# Designing a minibinder for an Arcticibacter GCN5-related N-acetyltransferase

This site presents a β-strand edge, whose backbone needs hydrogen-bond partners, beside hydrophobic and aromatic side chains that need covering. An 85-residue minibinder has to meet both demands at once. All structures are models, and each effect on binding comes from calculation, not experiment.

Target, a GCN5-related N-acetyltransferase from Arcticibacter: MLAEDLNTAVAFAGYSISDTDPTLLKVHKLYVQHAEHGKGIGRLLLQYIENESLKAGISKLELNVNRQNKAFDFYKRQGFEIFKEEDIPYYNYWMNDFILRKQLI

Starting binder: KEREYFVLIFPKKSLSKKNIAKIFKRIAKKIADDEDEGEKKKLVKKLKKAAKKVLKLFKKSDDDNAIAISIMDDDQVEAVPYKDN

This is the structural model for those sequences.
Amino acid sequence: MLAEDLNTAVAFAGYSISDTDPTLLKVHKLYVQHAEHGKGIGRLLLQYIENESLKAGISKLELNVNRQNKAFDFYKRQGFEIFKEEDIPYYNYWMNDFILRKQLI
Amino acid sequence: KEREYFVLIFPKKSLSKKNIAKIFKRIAKKIADDEDEGEKKKLVKKLKKAAKKVLKLFKKSDDDNAIAISIMDDDQVEAVPYKDN
């Protein structure tokens, strides 16, 4: 059980190009299995997305992160900055998010 | 309606025939967490197609530290060198 989780190292990210701003790429789902944390896989995913974005004429990346999520520091180290703060209704409560952006040039 | 792409990373060290099905079911669950069963089935089919390409790519590589990067829906798979730091 634990050994299987340690041996199944996968990561993924979902992204889309904004319908309203074709120079903006939105990263939706970035997931790295626990056993792969600290190995730079998250950075690899973002670097790959950034490189593909530049080839496609994208000038900025955007993602949402919950304000209390410790991943915020990770994204800041990758060059993301707070663009906007947003409260999103979710069932009977609010999700409190930062919208982060990275300008690619 | 925005077209969504998924980039998946598969380190060669952690893939085997035994655990690959579990990995893809877990990925499908995580990606389709807020989708219906029809979307989940479509995703599993796409992941199975990517899995075949990744395993084929890894058989050609002698580097146990290789990483496959796959973009679903575009049938793109490439191997890149990766050293575990």

Initially, the binder's first strand pairs with the target's, Tyr5 to target Tyr15, Val7 to target Ala13 and Ile9 to target Ala11. Its first helix covers target Val10 and Phe12, while its other strands reach the target helix bearing Ile41, Leu44 and Tyr48. Edits always refer to the binder.

## Round 1: I9T and E78S

Together, I9T and E78S are predicted to weaken binding greatly, leaving no reliable pose. Ile9 packs against target Leu44 and Leu45, whereas Glu78 has no steady contact. A smaller, polar threonine may suit those leucines poorly, but neither edit is tested alone.

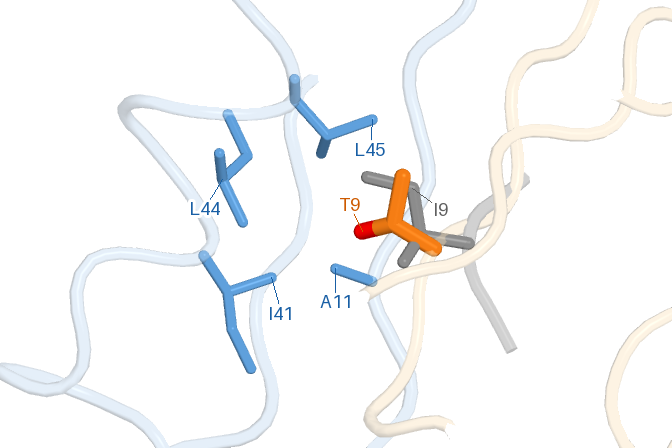
I9T near target Ala11, Leu44 and Leu45, with the old side chain gray, the new one orange and target residues blue. These views use one predicted model apiece and draw its polar contacts as dashes; the text counts only contacts that most of the models share.

## Round 2: F6L and I31Q

With F6L and I31Q, the modelled interface deteriorates sharply, and the binder cannot be placed with confidence. Phe6 originally lies against target Gly14 and Lys29, and Ile31 against target Phe12. Losing a flat ring or a nonpolar contact could be responsible.

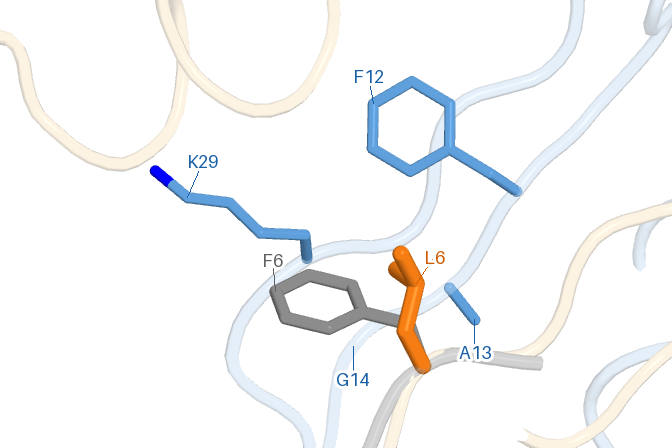
F6L beside target Phe12, Ala13, Gly14 and Lys29.

## Round 3: E2F and I23H

E2F with I23H is predicted to weaken binding severely, and no dependable pose emerges. Glu2 hydrogen-bonds to target Ser16 and forms a salt bridge with target Lys26, which a phenyl ring cannot do. Histidine also brings polarity where Ile23 meets target Thr8 and Val10.

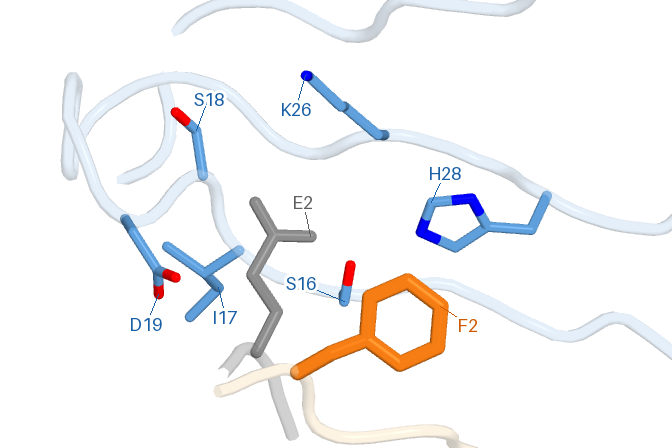
E2F near target Ser16, Asp19 and Lys26.

## Round 4: E2V and P11F

The modelled interface deteriorates badly under E2V and P11F, again without a trustworthy pose. Valine cannot supply Glu2's polar side-chain contacts, and phenylalanine is far bulkier than Pro11, which rests on target Ala9. Either could explain the loss.

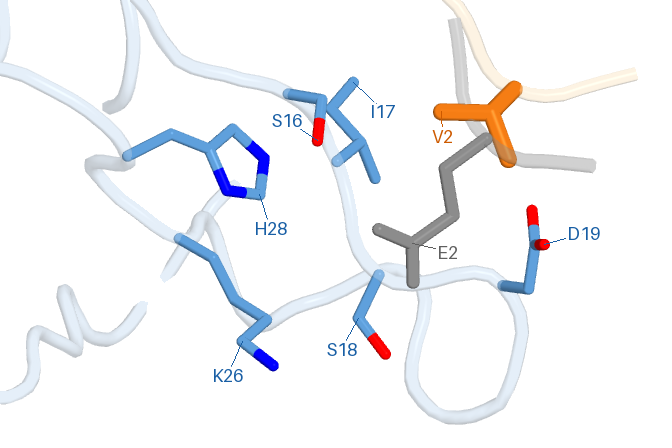
E2V near target Ser16, Asp19 and Lys26.

## Round 5: S14P and S70Y

S14P and S70Y are predicted to strengthen binding, and this variant becomes the running best. Pro14 gives up serine's contacts with target Thr8 and Ala9. Tyr70 reaches target Tyr48, where Ser70 had no steady partner, plausibly adding aromatic packing.

The pose also shifts. Binder Glu4 now pairs with the backbone of target Tyr15, formerly Tyr5's partner, suggesting that the strand has slipped by one residue. Binder Arg3 meets target His28, and Glu2 loses several contacts. Neither edit can be credited separately.

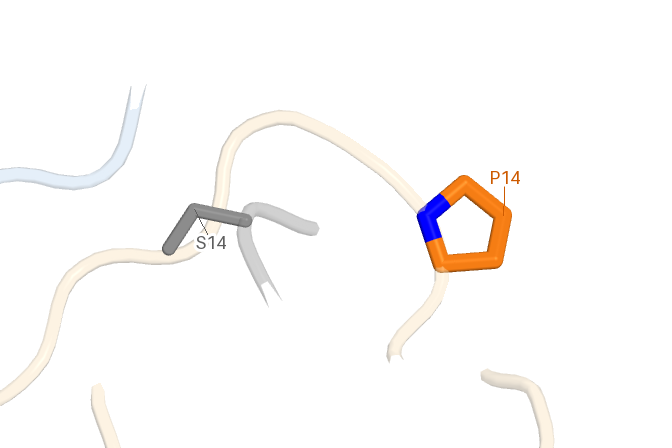
S14P, with the old binder laid onto the new pose and no target residue close enough to draw.

## Round 6: D84V

The modelled interface improves with D84V, which is carried forward. Asp84 only grazes target Leu44, while valine packs against it, probably a better match than a carboxylate for this nonpolar surface. Elsewhere, binder Arg3 gains a hydrogen bond to target His28, and binder Phe10 and Arg26 reach target Glu36 and Leu6, respectively.

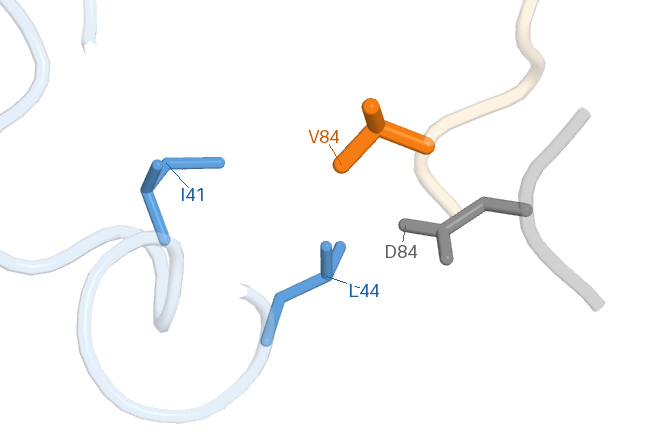
D84V beside target Ile41 and Leu44.

## Round 7: P14L

P14L is predicted to weaken binding greatly and yields no credible pose. Pro14 has no steady target contact, so lost contacts do not explain this. Leucine, larger than serine or proline, may disturb the loop.

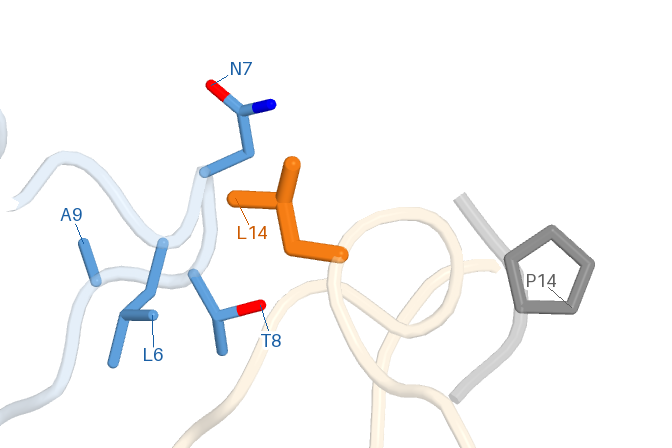
P14L near target Asn7, Thr8 and Ala9, with the variant laid onto the earlier design's pose.

## Round 8: Y5I and I23Y

After Y5I and I23Y, the modelled interface deteriorates so far that the pose is uncertain. Tyr5 covers target Gly14, and Ile23 touches target Thr8. Isoleucine may cover glycine less well than a flat ring, or tyrosine may crowd the threonine.

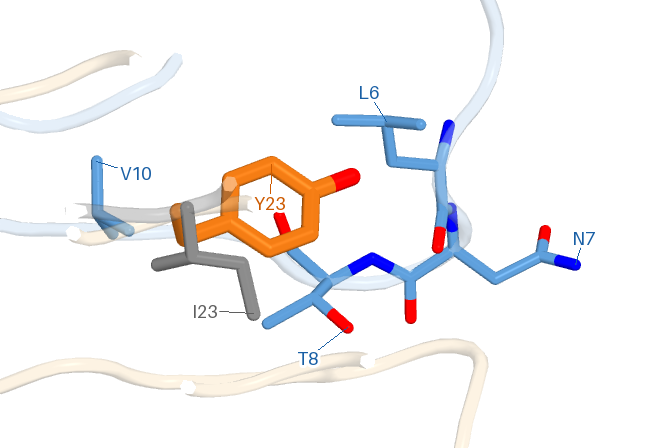
I23Y near target Thr8 and Val10, with the variant laid onto the earlier design's pose.

## Round 9: Y82F

Y82F is predicted to weaken binding. Tyr82 packs against target Leu44, but phenylalanine holds no steady contact. Binder Tyr70 also loses target Tyr48, and the Arg3 hydrogen bond and Phe10 contact from round 6 disappear. The hydroxyl may help position the ring, although it has no identified hydrogen-bond partner on the target.

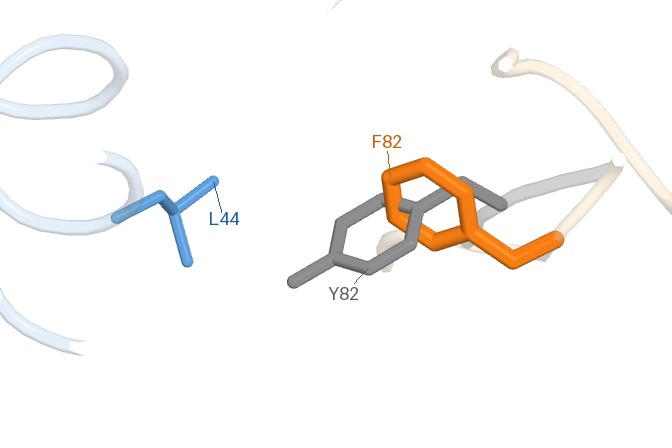
Y82F beside target Leu44.

## Round 10: F6L

The modelled interface deteriorates with F6L alone. In the shifted pose, Phe6 pairs with the backbone of target Ala13 and packs against target Leu45 and Tyr48. Leucine keeps the pairing and Tyr48 but misses Leu45, suggesting that the larger ring fills this space better. Binder Tyr70 and Tyr82 gain contacts with target Tyr48, while Tyr82 loses target Leu44 and Phe10 loses target Glu36.

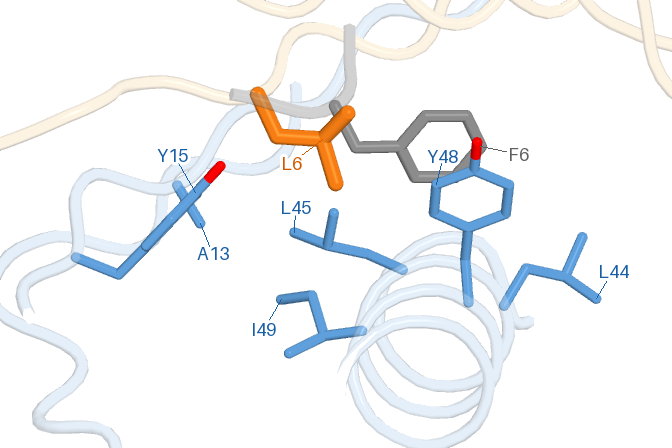
F6L among target Ala13, Leu44, Leu45 and Tyr48.

## Round 11: E4T and F10L

A large loss of binding is predicted for E4T with F10L, and no convincing pose remains. Glu4 pairs with and packs against target Tyr15. Phe10 pairs with target Ala9 and also touches target Glu36 and Ile41. Smaller side chains could loosen either end of the strand.

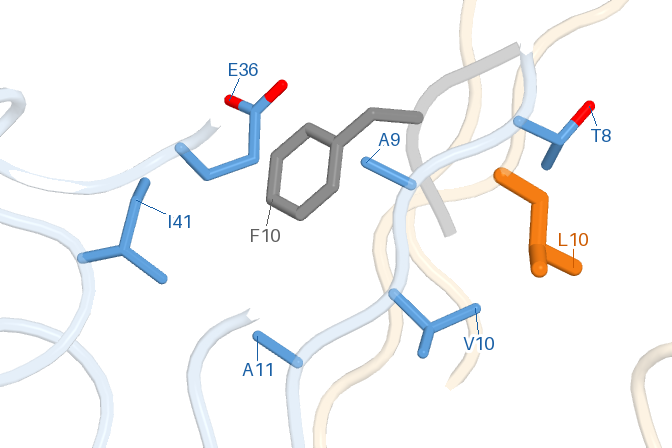
F10L near target Ala9, Glu36 and Ile41, with the variant laid onto the earlier design's pose.

## Round 12: R3Q and V7W

Combining R3Q and V7W makes the modelled interface deteriorate drastically, with no reliable placement. Arg3 packs against and hydrogen-bonds to target His28, and Val7 sits against target Phe12. Tryptophan may be too large there, though the shorter, neutral glutamine could also contribute.

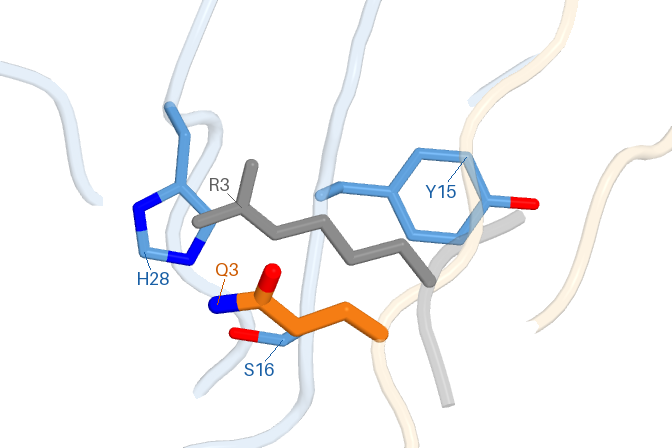
R3Q near target Tyr15, Ser16 and His28.

## Round 13: K12G

K12G is predicted to weaken binding. Glycine keeps Lys12's backbone hydrogen bond to target Asn7 but loses its packing there. Binder Lys22 and Arg26 also lose target Leu6, and Phe10 loses target Glu36. Both the missing side chain and a more flexible loop may matter.

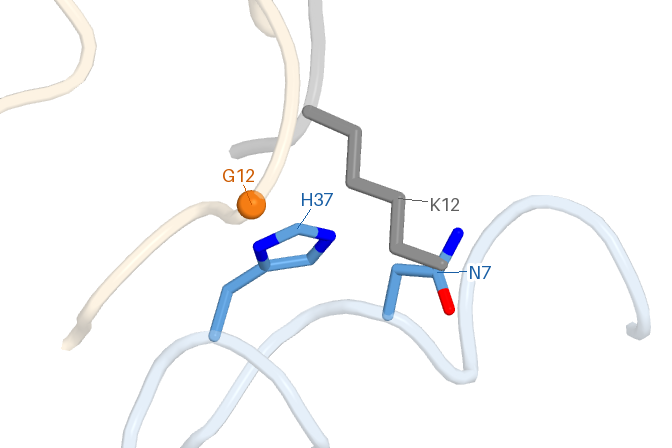
K12G near target Asn7 and His37.

## Round 14: V7L and V80E

With V7L and V80E the modelled interface improves, giving a new running best. Leu7 packs against target Phe12 as valine did, and neither residue at position 80 touches the target steadily. Binder Arg3 loses its hydrogen bond to target His28. Leucine may fit the ring better, but the contacts do not explain the gain or separate the edits.

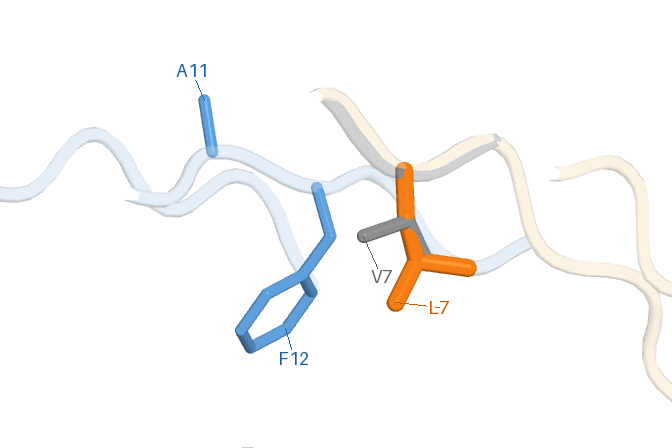
V7L beside target Ala11 and Phe12.

## Round 15: P14L

On the updated running best, P14L is again predicted to weaken binding severely, without a dependable pose. Pro14 still makes no steady contact, so the repeat points toward an indirect effect, perhaps on loop shape.

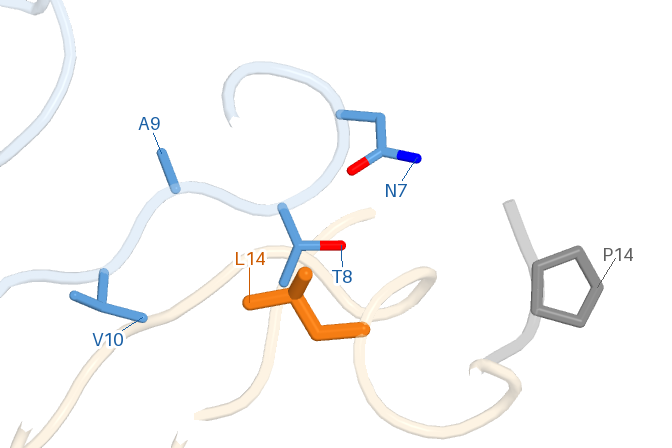
P14L near target Asn7, Thr8, Ala9 and Val10, with the variant laid onto the earlier design's pose.

## Round 16: V84D

The modelled interface deteriorates under V84D. Aspartate loses valine's packing against target Leu44 and finds no other steady partner. This mirrors round 6 and supports a preference for a nonpolar side chain here.

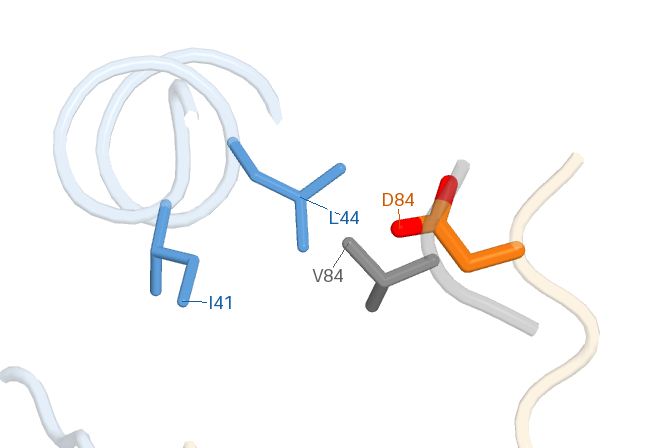
V84D beside target Ile41 and Leu44.

## What this target wants

The overall best design, from round 14, carries V7L, S14P, S70Y, V80E and D84V. It is predicted to bind far more strongly than the start, with a confidently modelled interface.

Final binder: KEREYFLLIFPKKPLSKKNIAKIFKRIAKKIADDEDEGEKKKLVKKLKKAAKKVLKLFKKSDDDNAIAIYIMDDDQVEAEPYKVN

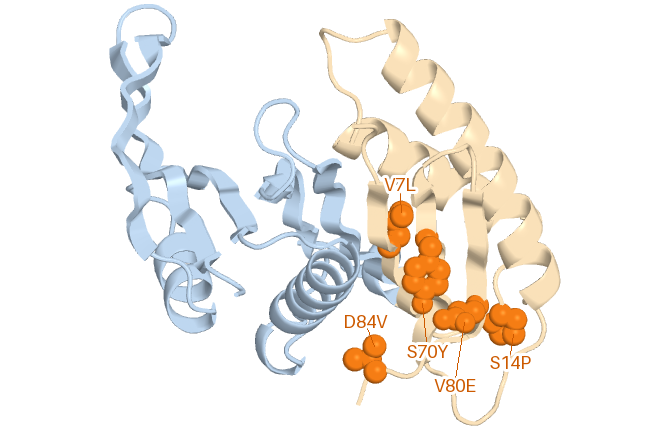
The final complex, with the target pale blue, the binder pale orange and side chains that differ from the start as orange spheres.

The predictions favor a continuous backbone pairing, with binder residues 4, 6, 8, 10 and 12 meeting target Tyr15, Ala13, Ala11, Ala9 and Asn7, respectively. On one face of this sheet, binder Phe6 covers target Leu44, Leu45 and Tyr48, and Phe10 reaches target Ile41. Binder Tyr82 and Val84 add cover on target Leu44, and Tyr70 on target Tyr48. On the other face, aliphatic binder residues Leu7, Ile23, Ile27 and Ile31 meet target Thr8, Val10 and Phe12, flanked by a salt bridge from binder Arg26 to target Asp5.

Single edits give the firmest guidance. In the binder, the predictions favor phenylalanine over leucine at 6, lysine over glycine at 12, proline over leucine at 14, tyrosine over phenylalanine at 82 and valine over aspartate at 84. They argue against trimming side chains that pack on the target or placing a carboxylate beside target Leu44. Histidine or tyrosine at binder position 23 and tryptophan at 7 also look risky, but that evidence comes only from paired edits.